# Substitutions in a nanobody against an LprI-like protein

The target was the lysozyme inhibitor LprI-like N-terminal domain-containing protein.

Target sequence, possibly a single domain of the protein: MRLAISVMLSLTAFWSNSVLAQGYSDEYNKCLNTSYGEIGTIKKCVEKELKNQEKLLNKAYKGYINKNVVNQSSIEQQHKLWLNRVDQKCYLKVTSAYMAVKQFKCVLEMTIERTYYYQTK

Starting nanobody, numbered sequentially along the chain: EVQLVESGGGVVQPGRSLRLSCAASGFISIVDILSWVRQAPGKGLEWIGDIQASGNTNYNPSLKSLVTISRDDSTNTLYLQMNSLRAEDTAIYYCAKSDRSNPGEFDLWGKGTLVTVSS

Here is the predicted structure of the unmutated complex.
Amino acid sequence: MRLAISVMLSLTAFWSNSVLAQGYSDEYNKCLNTSYGEIGTIKKCVEKELKNQEKLLNKAYKGYINKNVVNQSSIEQQHKLWLNRVDQKCYLKVTSAYMAVKQFKCVLEMTIERTYYYQTK
Amino acid sequence: EVQLVESGGGVVQPGRSLRLSCAASGFISIVDILSWVRQAPGKGLEWIGDIQASGNTNYNPSLKSLVTISRDDSTNTLYLQMNSLRAEDTAIYYCAKSDRSNPGEFDLWGKGTLVTVSS
């Protein structure tokens, strides 16, 4: 029963909104596939997907607080600590366009992972 | 769209403190950097400092002991606390937005708020 429920939920989430905490949107993948490796186009793909994933993160974060109202202050503190880990992990002092894209991809990946954390707790 | 609106400027006596506010309307990303910049009469732009979504700050070393930058995530508001104001702090104070890929290249500016330090 538990395995069957998990499979049903995964399939429903996959097709209904195109964005899951564990994965990138179909729009993002299509954007990358039509970029032909051009770095400026890739950067735009990453920026658009980050904006999309941040909206999902914010929704998941607010939902997590609403389910745990008595722990709101602690959750807000942990979220600030997570933002600091993003800074430490993703903020590399590099000056190329390629490395700038790598920074935004790092933030994107951490955002997806944090959304999943809030959705599954 | 995002807008930045500064407030809190005015005439203040030397030696006093002043807190400026910058209200951000619209979406501010975790990769965005919010900065304070000032321009004294007849002078160029002087960067004061910035703040990231985490609350981490960077300051102009010449101003670091006189200013504090903070943000309130619940109201999407950036603050500049200035202490021991001097006549040379007379300037238009702007808040500005950039992102981590192009720090110091501001893509959005407020209209500014005038601070006059005068007896």

All structures and binding outcomes here were predicted by computer rather than measured.

Round 1. The N56T substitution in CDR2 seemed to do nothing to predicted binding, so the starting design remained the running best. The binder's N56 had formed hydrogen bonds with the target's N84 and D87, whereas the shorter threonine only grazed them. Since losing those bonds had no clear cost, they were probably contributing little.

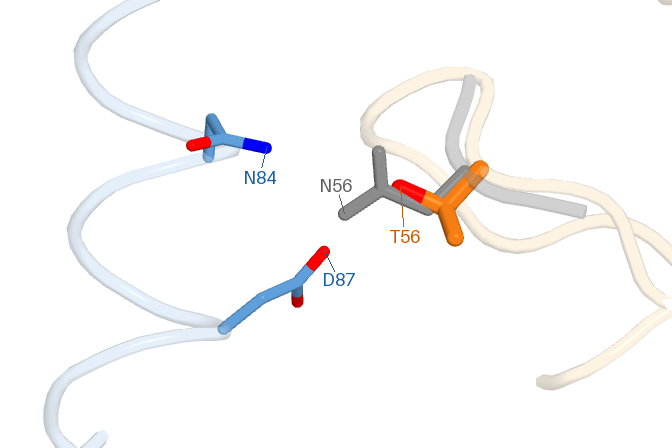
N56T beside the target's N84 and D87, with the old side chain in gray, the new one in orange and target residues in blue. The close-ups each come from a single predicted structure, whose polar contacts are dashed; only those that persist from model to model count as bonds in the text.

Round 2. The predicted affinity conferred by V31Y, in CDR1, trailed that of the running best by a wide margin. Valine had rested against a hydrophobic patch made of the target's L50, F104 and V107. With tyrosine, the complex could not be modelled reliably, leaving no new contacts to inspect. A large ring with a polar tip was probably more than this spot could accommodate.

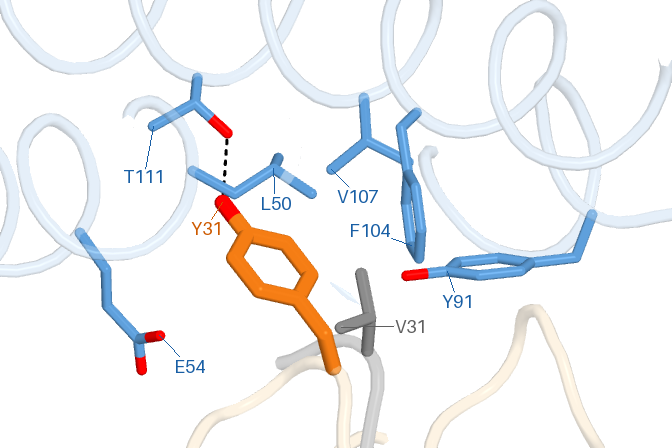
V31Y with the target's L50, E54, Y91, F104, V107 and T111.

Round 3. In terms of predicted binding, the S101D variant was severely impaired. This CDR3 serine had made a hydrogen bond to the target's K43 while lying against A100 and F104, and the variant gave no trustworthy binding geometry. Aspartate might look like a natural partner for lysine, but its charge may have been unwelcome beside those nonpolar residues, in a region where the binder's D99 already sat near the target's E47.

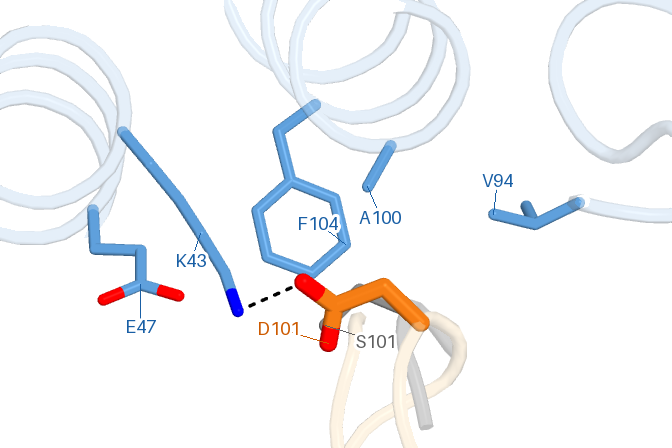
S101D with the target's K43, E47, V94, A100 and F104.

Round 4. The S54Y change in CDR2 seemed to hurt predicted binding badly. Serine had touched the target's L83 and hydrogen-bonded to D87, but the tyrosine variant could not be placed on the target with any certainty. Both side chains carry a hydroxyl, yet tyrosine holds it much farther from the backbone on a rigid ring, and that bulk was the likely problem.

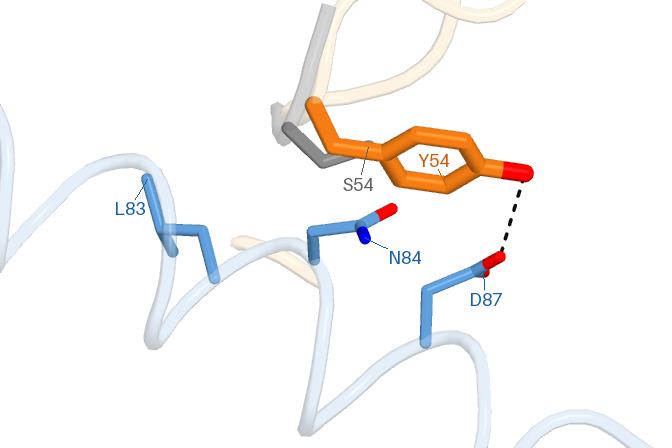
S54Y next to the target's L83, N84 and D87.

Round 5. With Q52R in CDR2, the computed affinity exceeded that of the running best, and the substitution was carried forward. Glutamine had only brushed the target's D87 and Y91, and arginine likewise made just a glancing contact with D87. The visible gains were at the binder's R100, which added hydrogen bonds to the target's Q103 and the backbone of D87, and settled against Q103. Extra positive charge near an acidic residue may have helped, as may the adjustment in CDR3.

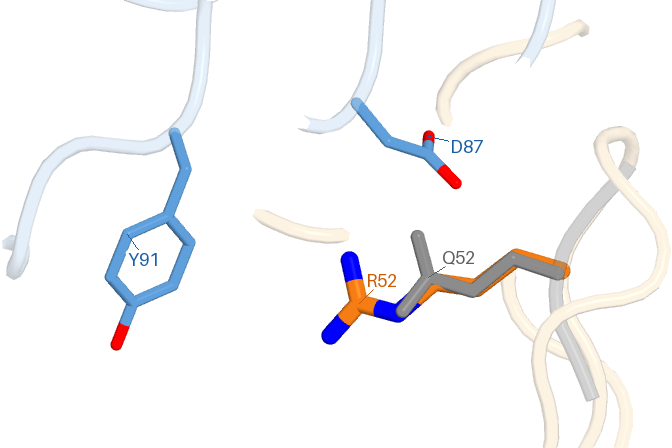
Q52R with the target's D87 and Y91.

Round 6. Modelled binding was greatly impaired in the I30H variant. In CDR1, I30 had nestled among the target's E54, W82, L83 and V107, with its backbone hydrogen-bonded to E54. No dependable structure of the complex emerged with histidine. A plausible reading is that a flat, polar ring was a poor replacement for a branched hydrocarbon in this largely greasy site.

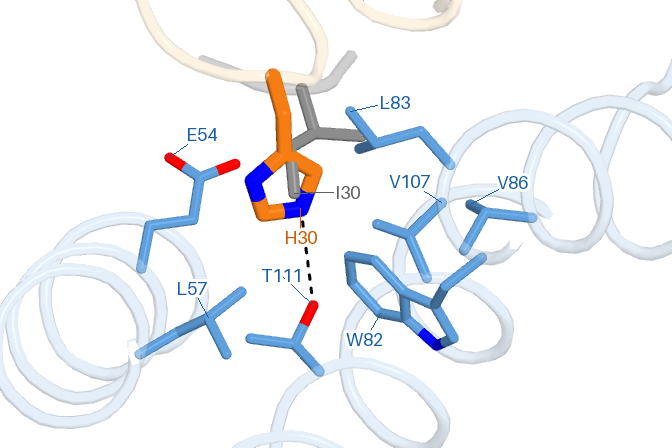
I30H among the target's E54, L57, W82, L83, V86, V107 and T111.

Round 7. The V31M substitution appeared to hurt predicted binding and was not kept. Methionine preserved valine's contacts with the target's L50, F104 and V107 and also reached Q103. Over in CDR3, however, the binder's D99 lost touch with the target's F104, and the binder's S101 lost its hydrogen bond to K43. The longer side chain may have gained its extra reach at the expense of the neighboring loop's fit.

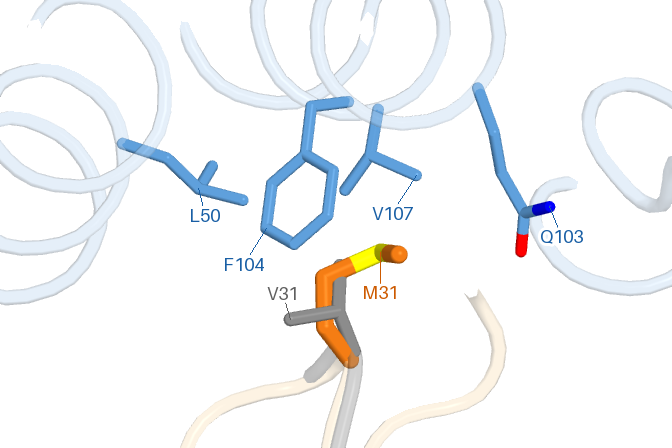
V31M against the target's L50, Q103, F104 and V107.

Round 8. The affinity predicted for V31L fell far short of that of the running best. Leucine still met the target's L50 and F104 but traded V107 for Y91. Elsewhere, the binder's I30 and D99 came away from the target's W82 and F104, respectively, and its R100 lost the hydrogen bond to the backbone of D87. Leucine is hydrophobic like valine but branches one carbon farther out, which suggests that shape mattered here.

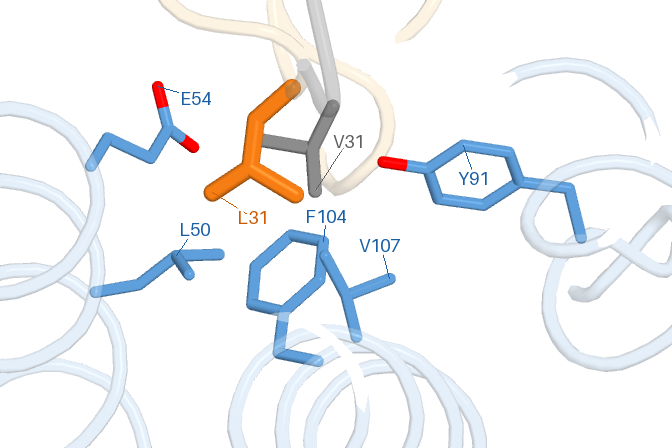
V31L with the target's L50, E54, Y91, F104 and V107.

Round 9. Binding-wise, the S29M variant was predicted to be heavily impaired. The CDR1 serine had hydrogen-bonded to the target's E54. Methionine, which has no hydroxyl to offer a carboxylate, lay against the target's K51 instead, and the binder's neighboring I30 lost contact with V107. The small polar side chain probably helped to hold this stretch of the loop in position.

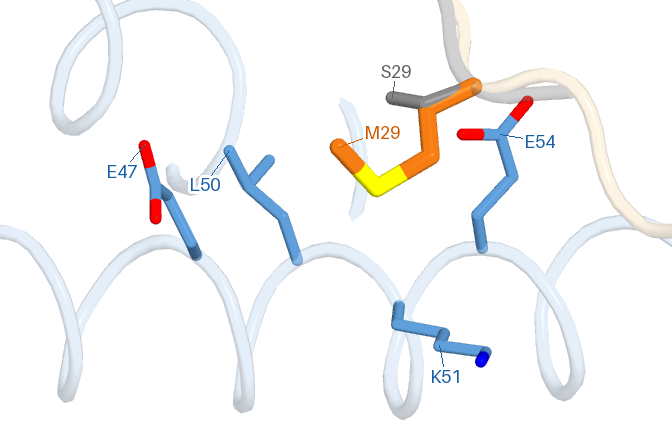
S29M near the target's E47, L50, K51 and E54.

Round 10. The S101G change seemed to make no real difference to predicted binding, and serine stayed. Glycine gave up the contacts with the target's A100 and F104 but hydrogen-bonded to K43 through its backbone. The rest of CDR3 reshuffled its contacts: N102 bonded to the target's K43, P103 met V94, and the backbone of R100 bonded to Q103. In exchange, the binder's D99 left the target's F104, while R100 lost its snug fit against Q103 and its bond to the D87 backbone. These gains and losses may have roughly cancelled.

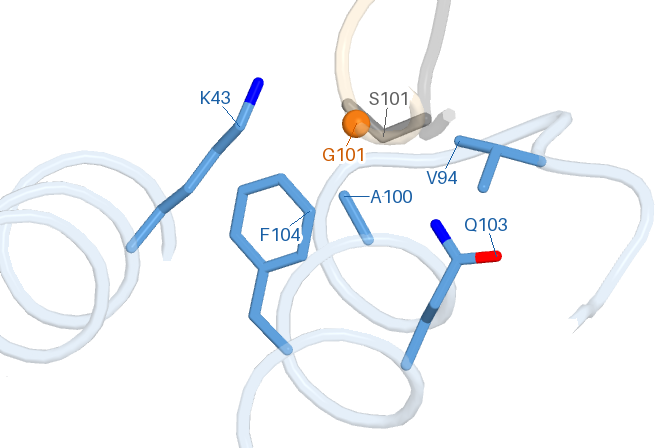
S101G with the target's K43, V94, A100, Q103 and F104.

Round 11. The modelled affinity conferred by G104R, in CDR3, surpassed that of the running best, so it was carried forward alongside Q52R. Neither the glycine nor the arginine made any consistent contact with the target, and the contacts therefore do not explain the gain. An effect on loop shape or long-range electrostatics is possible, but speculative.

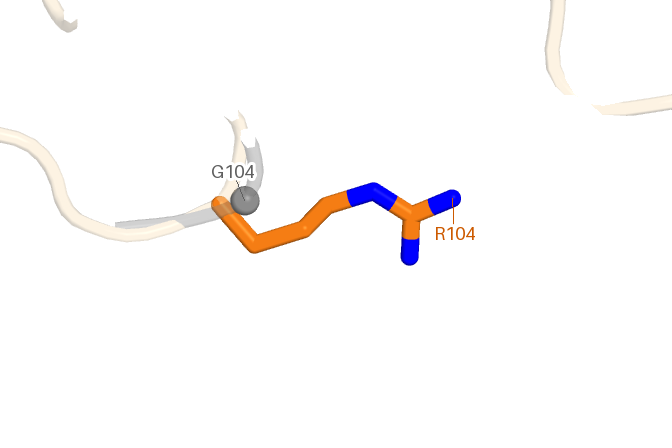
G104R on the binder, with no target residue near enough to be drawn.

Round 12. Predicted binding was impaired in the I28Y variant, and isoleucine was retained. The old and new CDR1 side chains both merely skimmed the target's E54, so the contacts offer no reason for the loss. A position with so little direct involvement was still not free to take any residue.

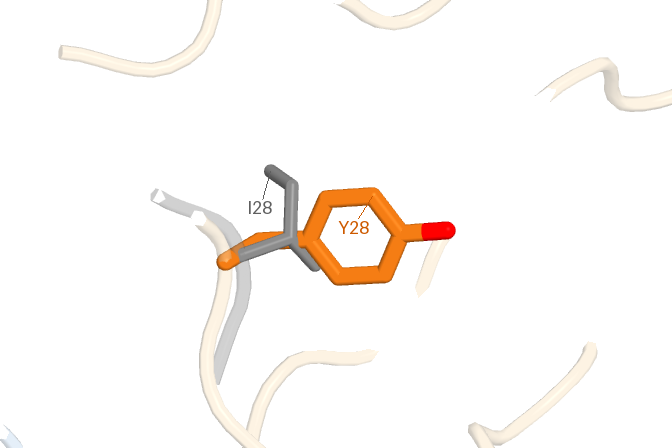
I28Y on the binder, with no target residue close enough to appear.

Round 13. The S54F substitution seemed to do serious harm to predicted binding. Serine's contact with the target's L83 and its hydrogen bond to D87 gave way to a complex too uncertain to interpret. Phenylalanine fared as tyrosine had in round 4, which points to the bulky ring they share, or the loss of serine itself, rather than to tyrosine's hydroxyl.

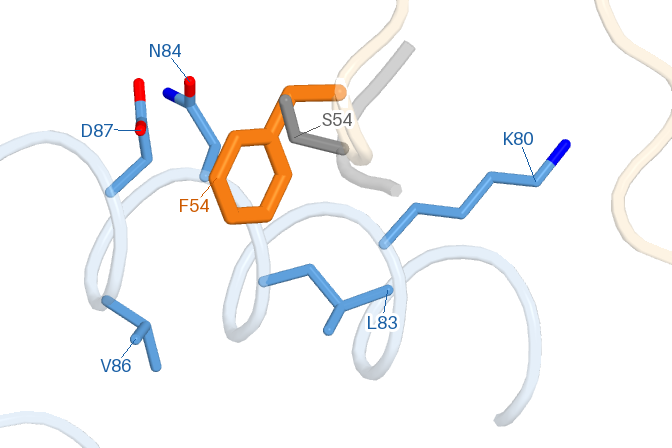
S54F beside the target's K80, L83, N84, V86 and D87.

Round 14. The expected affinity with I30T lagged far behind that of the running best. Threonine kept the backbone hydrogen bond to the target's E54, added a side-chain bond to it, and stayed against E54 and L83. Unlike isoleucine, it did not reach the target's W82 or V107. The new polar interaction was apparently poor compensation for the lost hydrophobic contact.

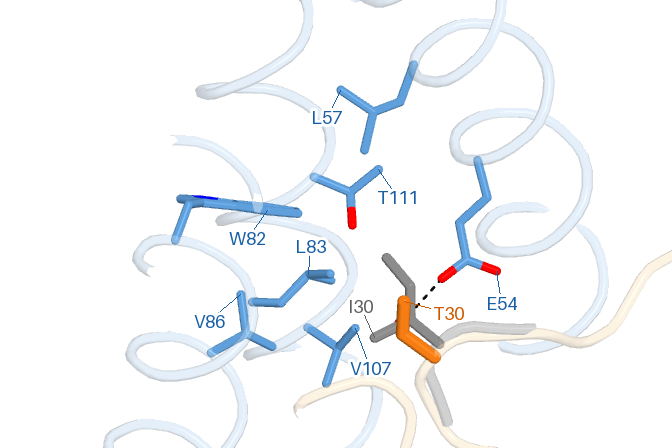
I30T among the target's E54, L57, W82, L83, V86, V107 and T111.

Round 15. The I30H variant, tried again now that G104R was present, was once more sharply impaired in predicted binding. This time there were contacts to read. Histidine retained isoleucine's backbone bond to the target's E54 and its contacts with E54, W82 and L83, and it added hydrogen bonds to E54 and T111. But it lost the target's V107, and the binder's R100 lost its bond to the D87 backbone. As with threonine, the site seemed to value a nonpolar fit above extra hydrogen bonds.

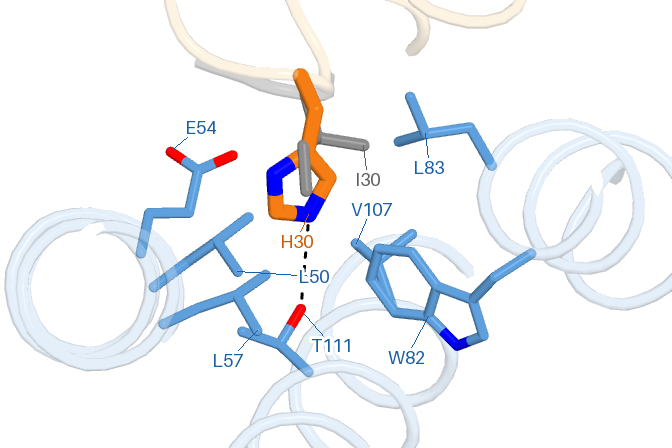
I30H with the target's L50, E54, L57, W82, L83, V107 and T111.

Round 16. The V31I change appeared to leave predicted binding about where it was, so valine stayed. Isoleucine sat against the same target residues, L50, F104 and V107. Like valine, and unlike leucine, methionine or tyrosine, it branches at the first side-chain carbon. That shared shape probably explains why it alone among these replacements was tolerated.

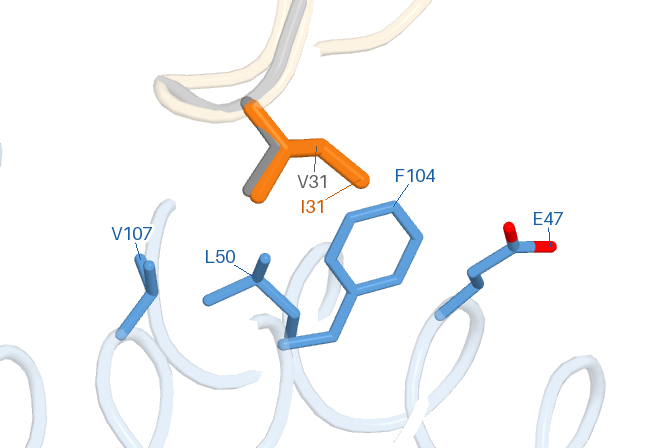
V31I with the target's E47, L50, F104 and V107.

Round 17. The computed affinity conferred by R100W, in CDR3, exceeded that of the running best, and the substitution was kept. Arginine had formed a salt bridge with the target's D87, hydrogen-bonded to that residue's backbone, and both touched and bonded to Q103. Tryptophan gave up the polar links and lay against the target's C90, Y91, Q103 and V107. Meanwhile, the binder's R52 gained contact with Y91, and its S54 lost contact with L83. Covering this largely nonpolar surface with a broad ring was probably worth more than arginine's bonds, which must compete with water.

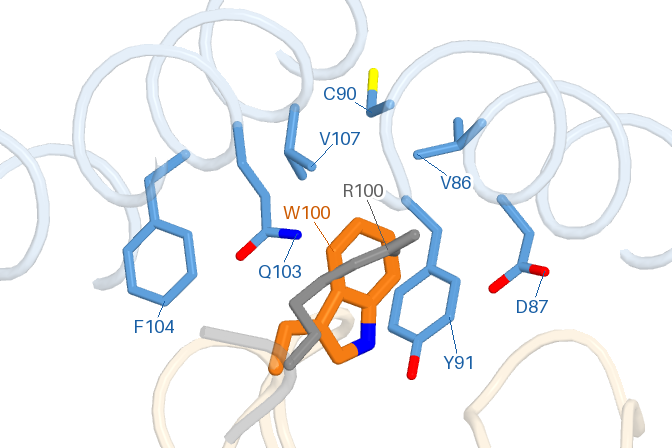
R100W among the target's V86, D87, C90, Y91, Q103, F104 and V107.

Round 18. Binding-wise, N56T on the updated running best was predicted to be essentially unchanged, and it was not adopted. Asparagine's hydrogen bond to the target's D87 gave way to a faint contact from threonine. The agreement with round 1 suggests that this bond mattered little in either background.

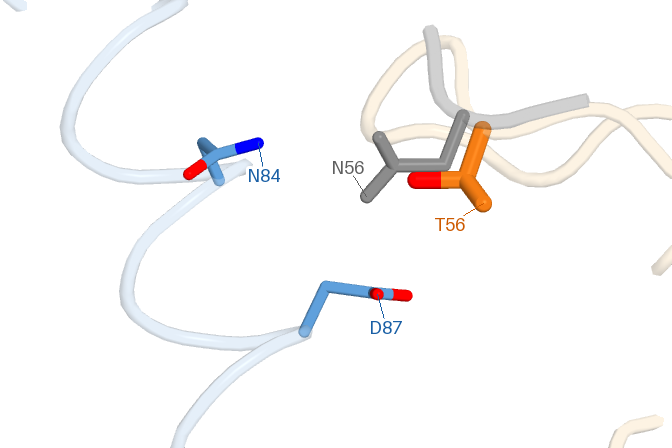
N56T next to the target's N84 and D87.

The best design overall combined Q52R, R100W and G104R. It was predicted to bind far better than the starting nanobody, and its interface was modelled with confidence.

Final sequence: EVQLVESGGGVVQPGRSLRLSCAASGFISIVDILSWVRQAPGKGLEWIGDIRASGNTNYNPSLKSLVTISRDDSTNTLYLQMNSLRAEDTAIYYCAKSDWSNPREFDLWGKGTLVTVSS

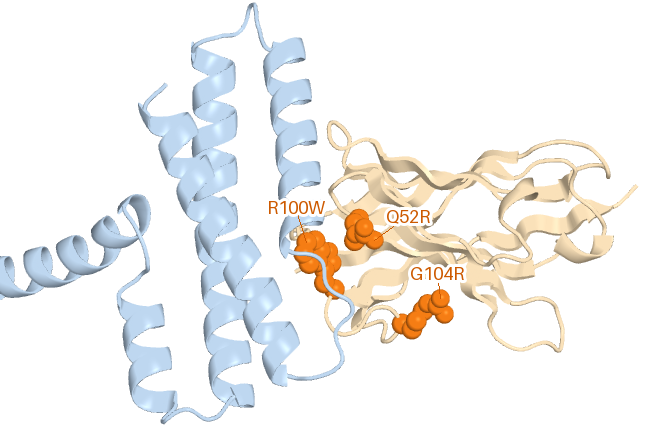
The whole final complex, with the target in pale blue, the binder in pale orange and the side chains that differ from the start as orange spheres.

For this target, the predictions favored a closely fitted CDR1. Binder position 30 did best with hydrophobic isoleucine, reaching the target's W82, L83 and V107, and position 31 with a β-branched valine or isoleucine against L50, F104 and V107. Serine at binder position 29 supplied a hydrogen bond to the target's E54. The binder's F27 lay along the target's K51, E54 and K55 in the final model, although it was never varied.

Beyond CDR1, the predictions favored tryptophan at binder position 100, covering the target surface around Y91 and V107, and arginine at 52, which in the final model formed a salt bridge with the target's D87 and leaned on Y91. Arginine at binder position 104 was also favored, for reasons that remained unclear. Position 56 accepted asparagine or threonine, and 101 accepted small, neutral serine or glycine.

The predictions argued against polar replacements at binder position 30, even ones that added hydrogen bonds, and against leucine, methionine or tyrosine at 31. They also disfavored aromatic rings at 54, methionine at 29, tyrosine at 28 and aspartate at 101. Overall, they favored a binder that preserved the shape of its hydrophobic CDR1 contacts, placed a positive charge by the target's D87, and laid a large aromatic side chain on the nonpolar surface beside it.